The target is an HTH TetR-type domain-containing protein from Alphaproteobacteria.

Target sequence: MATQSEIIEATIFVFAYKPDATMTDVADKAGVTRVTINRKFGSKQNLLDQAAAHCIKEFDYVLRKTKSAKKSPMEKIILVLRGYYGLKNHYFFLMRTMVDDQSTYKKNYLRQLEIIEKLVIAAQENGDIRNDLPSGWVASFFDFIIIAACTSRFRGIVAERDMLSIALNTLQFGISPQKAF

The site is mostly helical, with a largely hydrophobic stretch from W137 to A148, neighboring residues around M95 and F173, and a loop spanning S152 to V158.

The binder is a 72-residue minibinder that initially has no reliably modelled position on the target. All structures and binding effects here are predictions, and experiments might tell a different story. Each variant is compared with the parent sequence, the best design up to that point, and mutations always refer to the binder.

Starting binder sequence: HDPFFSEEDEELIQELLPLAARLPRNGPEGLSPEERDEGFAAFKDAFFAFYNDGDREALRRAADFVRRLLSR

Co-folded model of the target and the binder:
Amino acid sequence: MATQSEIIEATIFVFAYKPDATMTDVADKAGVTRVTINRKFGSKQNLLDQAAAHCIKEFDYVLRKTKSAKKSPMEKIILVLRGYYGLKNHYFFLMRTMVDDQSTYKKNYLRQLEIIEKLVIAAQENGDIRNDLPSGWVASFFDFIIIAACTSRFRGIVAERDMLSIALNTLQFGISPQKAF
Amino acid sequence: HDPFFSEEDEELIQELLPLAARLPRNGPEGLSPEERDEGFAAFKDAFFAFYNDGDREALRRAADFVRRLLSR
């Protein structure tokens, strides 16, 4: 018997993958009937709302773990990229299903950007990131790199796949300090 | 396998990432702050259109635009 958690994970996968997915697609993925889903969640919208809340919690967990890690600011930025890449289905679920609820999507984006920007400022202060660009722009560049890397959302079962490596190298090239004399 | 993102789509994205990374670089032929912002906005808008609407041409147009900026 699939749990509520397993039905939520199936929902995230299916709707991230197929924006016009149906409750039948979710039922098939989770190995349950539509009747079971309706009994547990009441409606498609309530299921989507609970899946969105789950996605937000998963991102908050990555950010909280990164905040408490005993790592340099730049190492923490890399940990965020890796953690978010592992949640690429969750990210695309939010983008596809929360477009009409822009307050939820925007709050999550702004909170992520603020946390990332604080890490960027700290990394600029210690010389790991160039300081000739506004910290907000660097934070937005980092967010763009995550989005671009996560666009290939089904390639990266293994963290060392080419896309993650390319994203890390691209990030470091773009924001590294200029060559010193 | 990603049914939204064919192998061709993934190759396009892998080509775009290094191009996007050149936007923040400064040098004798570097971009002004305004040009960097313009190129960055073009990529963000294109990725949004690609992901939400399947508009692959938006990615190609953004890449061409940024290539022209970087060739100055």

## Variant 1

What happens with P24M in helix 1 and R36M in helix 2?

Result: The pair is predicted to boost binding and is carried forward. The binder now has a defined position. M24 nestles against target L133, V138, F141 and G174, and its backbone hydrogen-bonds to target R130, while M36 rests on target W137. Losing proline may steady the helix, and both methionines suit this greasy surface, but their contributions cannot be separated.

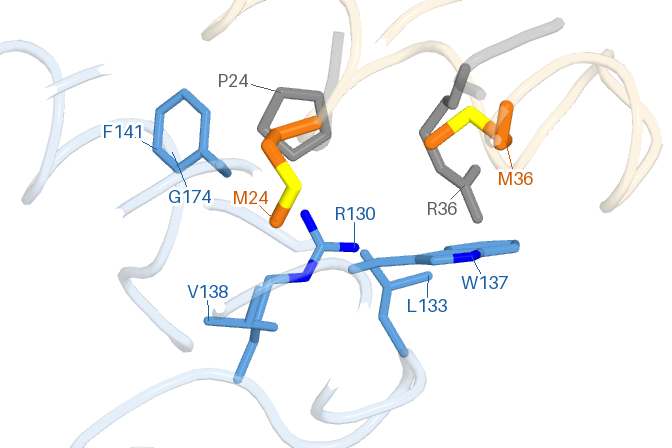
P24M and R36M near target R130, L133, W137 and F141, with old side chains gray, new ones orange and target residues blue. The close-ups each come from a single predicted structure, whose polar contacts are dashed; the text follows the consensus of the predictions, so the two can differ.

## Variant 2

How does F43M in helix 2 fare?

Result: It is favored by the calculation and joins the parent sequence. Methionine lies against target F144, as phenylalanine does, and binder E10 gains contact with target R155. A flexible side chain may fit beside the target's ring more easily, though the contacts do not establish this.

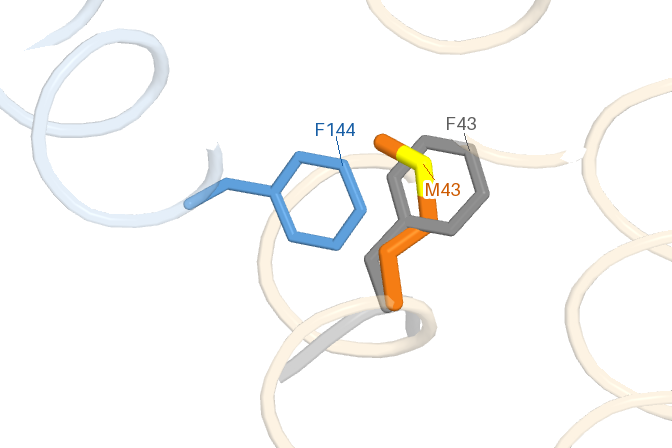
F43M beside target F144.

## Variant 3

What follows from S6T in the opening loop and D37E in helix 2?

Result: The calculation strongly favors the pair, and both are kept. Either residue at binder position 6 only grazes target R155. D37 hydrogen-bonds to target W137, whereas the longer E37 lies against it, and binder E11 loses contact with target I157. These modest changes do not explain so large a gain.

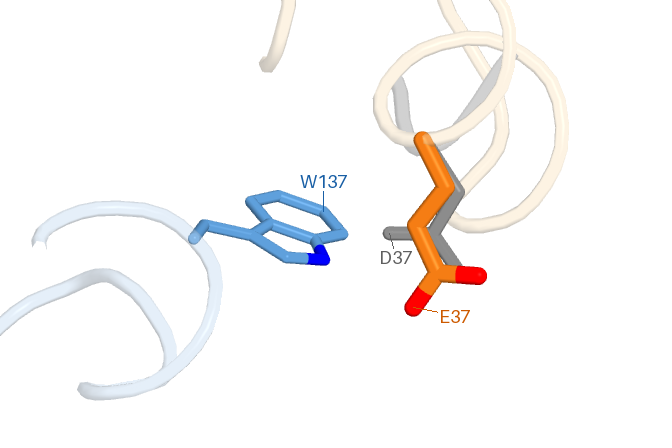
D37E beside target W137.

## Variant 4

What do M36I and E38A do in helix 2?

Result: They are predicted to diminish binding greatly and are dropped. I36 still meets target W137, and neither E38 nor A38 has a lasting target contact. Farther away, binder D2 loses packing with target R153, as do binder F5 and E7 with target R155. Branched isoleucine may suit the helix less well, but the cause is unclear.

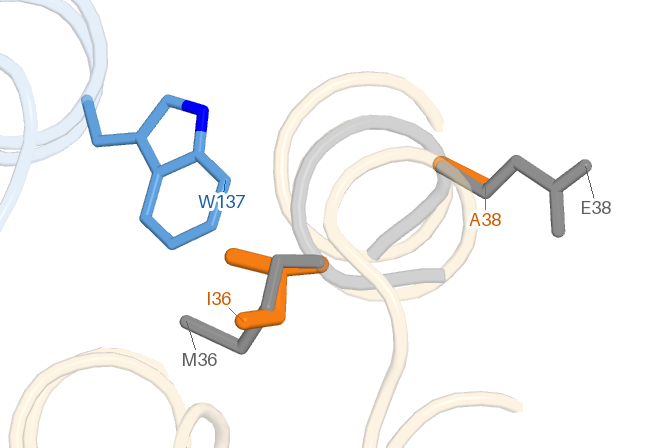
M36I and E38A, shown with target W137.

## Variant 5

How does helix 2 respond to F47H and F50L?

Result: This variant is strongly disfavored by the calculation and cannot be placed reliably. In the parent sequence, F47 covers target F144, I147 and A148, a nonpolar patch that probably suits histidine poorly. Binder F50 has no persistent target contact, though it could support the fold.

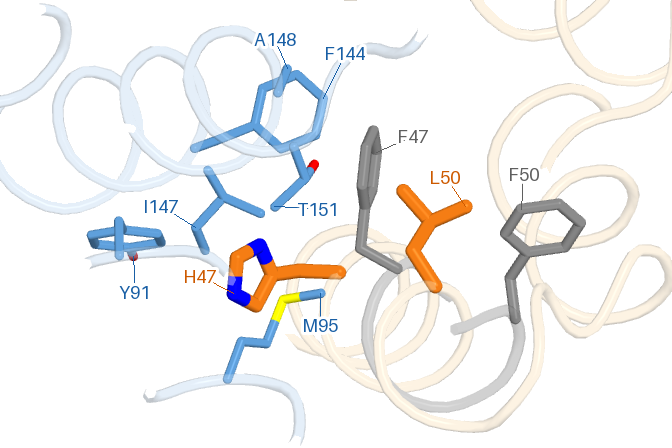
F47H and F50L laid onto the earlier design's pose, near target M95, F144, I147 and A148.

## Variant 6

What is the effect of E10V in helix 1?

Result: Predicted binding diminishes sharply. E10 lies along target F154, R155 and I157 and hydrogen-bonds to the target backbone from R155 to V158. Valine keeps only the F154 contact, and binder D2 loses its salt bridge to target R153. The glutamate appears to anchor this loop by accepting hydrogen bonds, which valine's side chain cannot do.

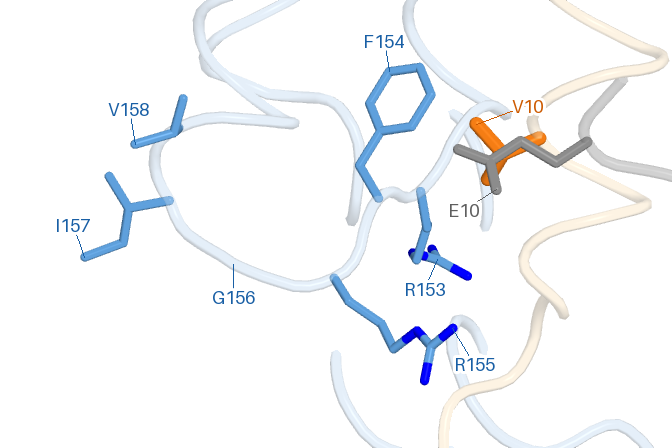
E10V beside the target loop from R153 to V158.

## Variant 7

What if F47H is paired with Y51F in helix 2?

Result: The calculation heavily disfavors the combination. H47 retains target F144 and I147 but loses A148. Lacking tyrosine's hydroxyl, F51 gives up the hydrogen bond to the backbone of target T151, and it trades contact with target M95 for target Y17. Either mutation could contribute.

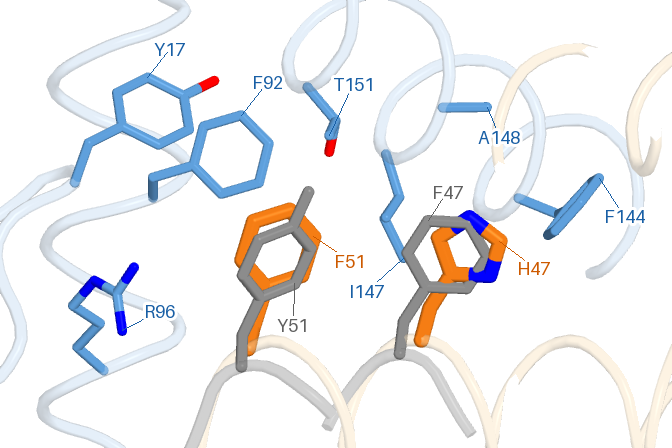
Y51F and F47H near target Y17, F92, F144, A148 and T151.

## Variant 8

What comes of M24Y in helix 1 with F40G in helix 2?

Result: Binding is predicted to diminish greatly, and no dependable placement emerges. Binder M24 and F40 both touch target F141 in the parent sequence. Tyrosine may be too bulky for the methionine's niche, while glycine removes an aromatic contact and tends to loosen helices.

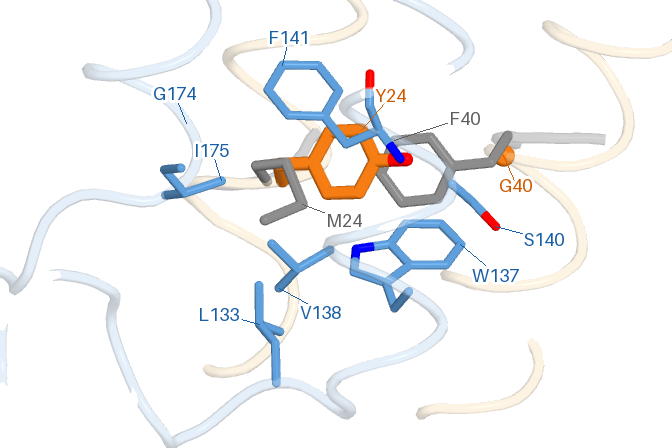
M24Y and F40G near target L133, V138, F141 and G174.

## Variant 9

How do L17F and A21D in helix 1 fare?

Result: They are strongly disfavored by the calculation. F17 keeps leucine's contacts with target I145 and A148 and also reaches M163, I166 and T170. D21 gains a hydrogen bond to the backbone of target G174 but loses alanine's contact with target F141. Crowding, or a charge in nonpolar surroundings, may outweigh the added contacts.

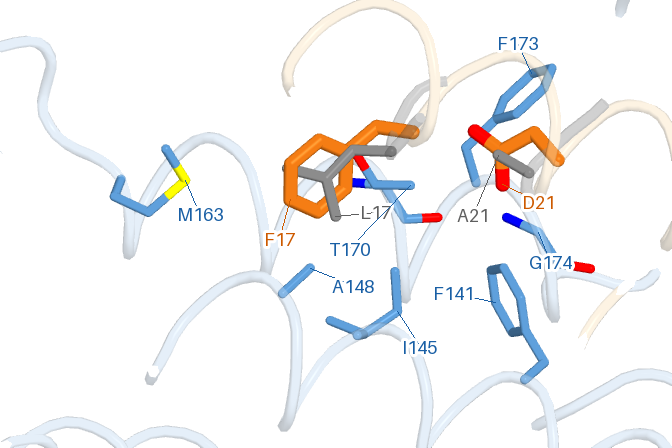
L17F and A21D near target F141, I145, M163, F173 and G174.

## Variant 10

What does F47H do alone?

Result: It is predicted to diminish binding substantially. Histidine again touches target F144 and I147 without reaching A148, and binder E10 loses hydrogen bonds to target G156 and I157. This mutation is thus costly by itself, probably because the patch prefers a larger, nonpolar ring.

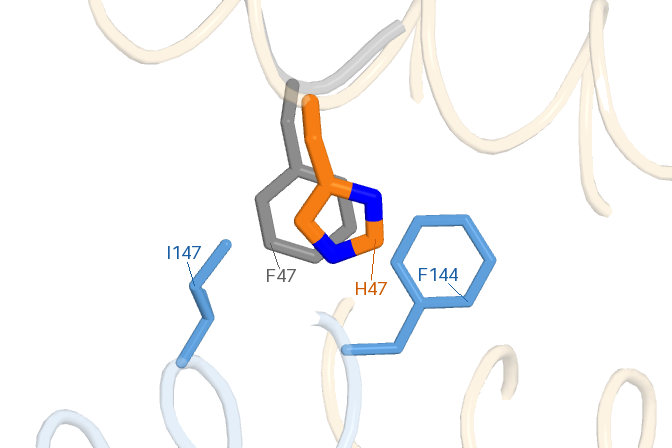
F47H near target F144 and I147, with the old binder laid onto the new pose.

## Variant 11

What happens when M24Q in helix 1 accompanies Y51F in helix 2?

Result: The calculation strongly disfavors the pair and leaves the binder's position uncertain. Glutamine resembles methionine in length but would bring a polar amide toward target L133, V138 and F141. With the hydroxyl of binder Y51 also gone, the loss cannot be assigned to M24Q.

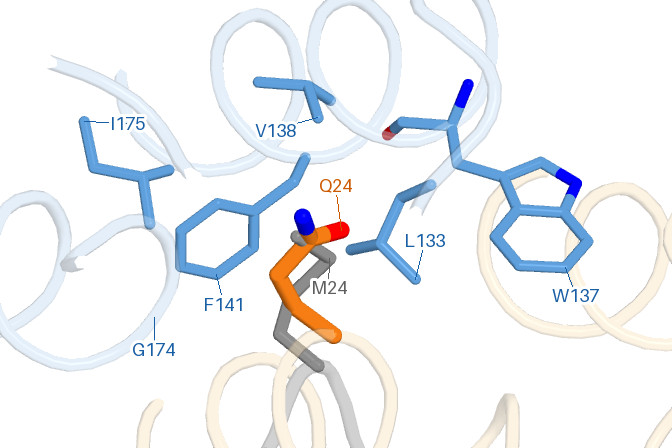
M24Q near target L133, V138, F141 and G174.

## Variant 12

How does R68S in helix 3 affect the design?

Result: Predicted binding is greatly diminished. Neither arginine nor serine makes lasting contact with the target, so the interface offers no explanation. An effect on the binder's own fold is possible, since serine supports helices less well.

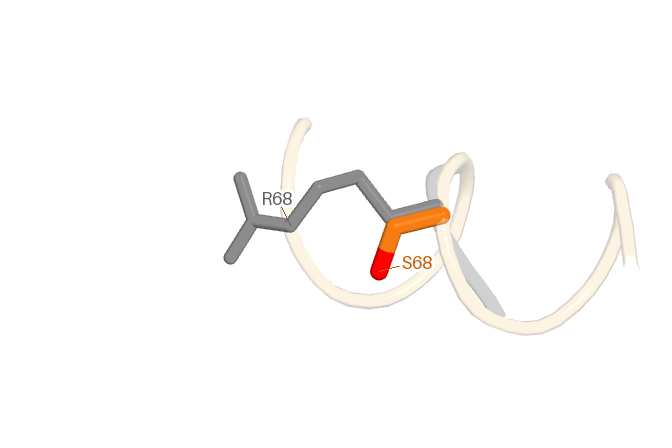
R68S, with no target residue close enough to be drawn.

## Variant 13

What about A20Y in helix 1 with M43D in helix 2?

Result: This pairing is heavily disfavored by the calculation. Binder A20 and M43 both contact target F144, and neither replacement does. Y20 keeps target F141 and hydrogen-bonds to target W137, which D43 merely brushes. The binder shifts, and its D2 loses the salt bridge to target R153. Added bulk, added charge or both may disturb the hydrophobic center.

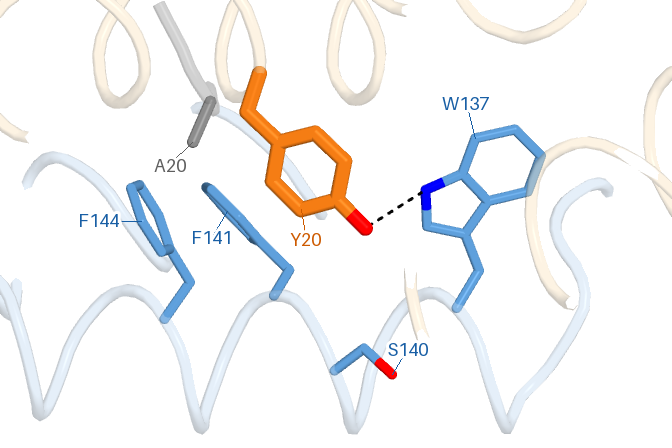
A20Y near target W137, S140, F141 and F144.

## Variant 14

What do M36W and F47L bring to helix 2?

Result: They are predicted to diminish binding sharply. W36 keeps methionine's contact with target W137, while L47 touches target F144 and I147 but misses A148. Histidine misses the same residue, suggesting that reach matters at binder position 47, although the tryptophan could also be responsible.

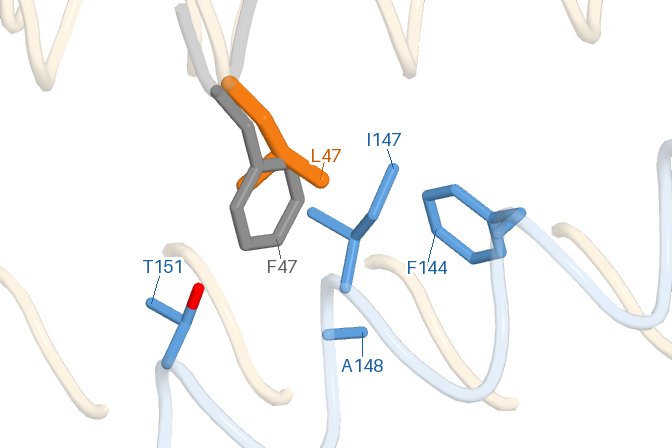
F47L near target F144, I147, A148 and T151.

## Variant 15

What follows from R25Q in helix 1 and the reversion M43F in helix 2?

Result: The calculation disfavors them by a wide margin. Q25 removes a positive charge near target R130 and preserves hydrogen bonds to the backbone of target F173 and S176, adding G174. F43 still meets target F144, but binder E10 loses hydrogen bonds to target G156 and I157. The reversion undoes an earlier gain, so the effect of R25Q alone remains unknown.

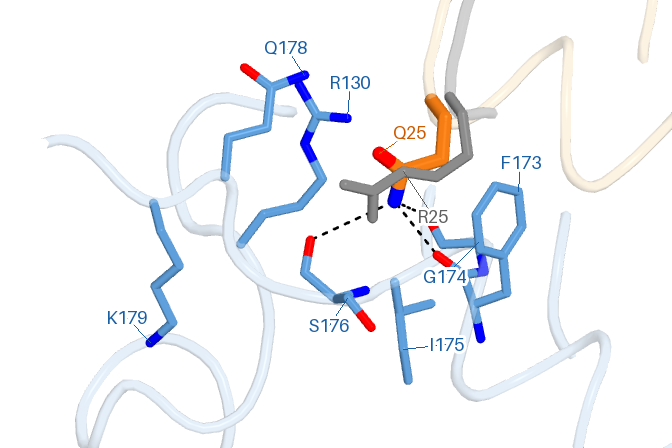
R25Q near target R130, F173, G174 and S176.

## Variant 16

How do E10R in helix 1 and E37Q in helix 2 compare with the parent sequence?

Result: Modelled binding diminishes greatly. R10 touches only target I157 and makes none of glutamate's hydrogen bonds to the loop, while Q37 just skims target W137 and S140. As with valine, the lack of a hydrogen-bond acceptor at binder position 10 is a likely cause.

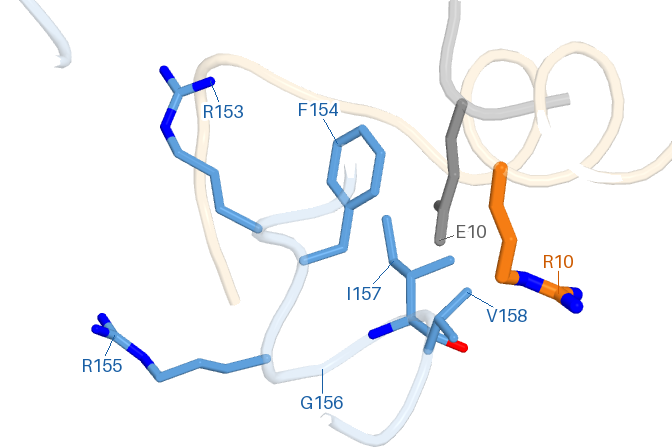
E10R beside the target loop from R153 to V158.

## Variant 17

What does Y51F do by itself?

Result: It is strongly disfavored by the calculation, with no reliable placement. Y51 sits among target F92, M95 and T151 and hydrogen-bonds to the T151 backbone. Only the hydroxyl is removed, so that bond probably helps secure this end of helix 2. The contacts do not explain why a placement survives when F47H is also present.

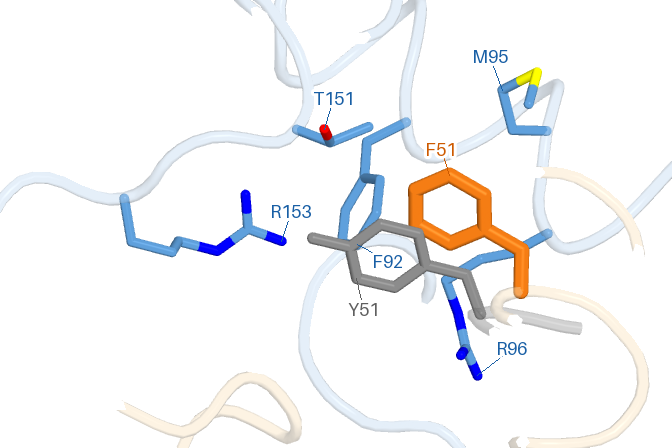
Y51F near target F92, M95, R96 and T151.

## The final design

The best design overall is variant 3, which carries S6T, P24M, R36M, D37E and F43M. The calculation strongly favors it over the start and models its interface with confidence.

Final binder sequence: HDPFFTEEDEELIQELLPLAARLMRNGPEGLSPEEMEEGFAAMKDAFFAFYNDGDREALRRAADFVRRLLSR

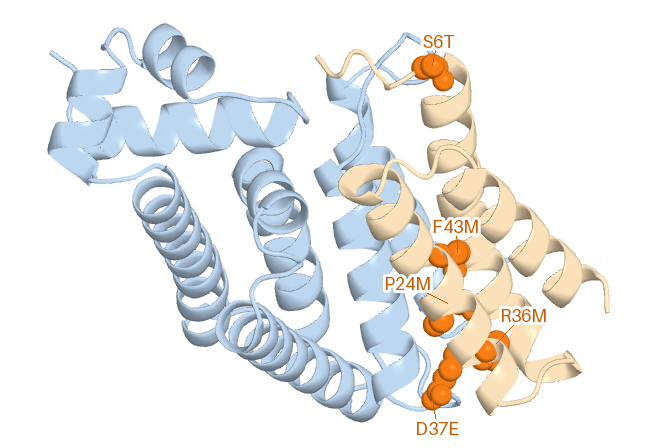
The whole final complex, with the target pale blue, the binder pale orange and side chains that differ from the start as orange spheres.

## What this target wants

The predictions favor a hydrophobic face against target W137 to A148. On the binder, that means flexible methionines at 24, 36 and 43, phenylalanines at 40 and 47, leucine at 17 and small alanines at 20 and 21. Of these, only positions 43 and 47 are tested by single mutations.

Around that face, the predictions favor polar groups that grip the target backbone: glutamate at binder position 10 for the R155 to V158 loop, and tyrosine at 51 for T151. Binder D2 adds modelled salt bridges to target R96 and R153, as binder K44 does to target D143, though neither is varied.

The predictions argue against removing the backbone anchors, shrinking binder F47, or putting charge or extra bulk into the hydrophobic face. Even a position away from the interface, such as binder R68, cannot be assumed free to change.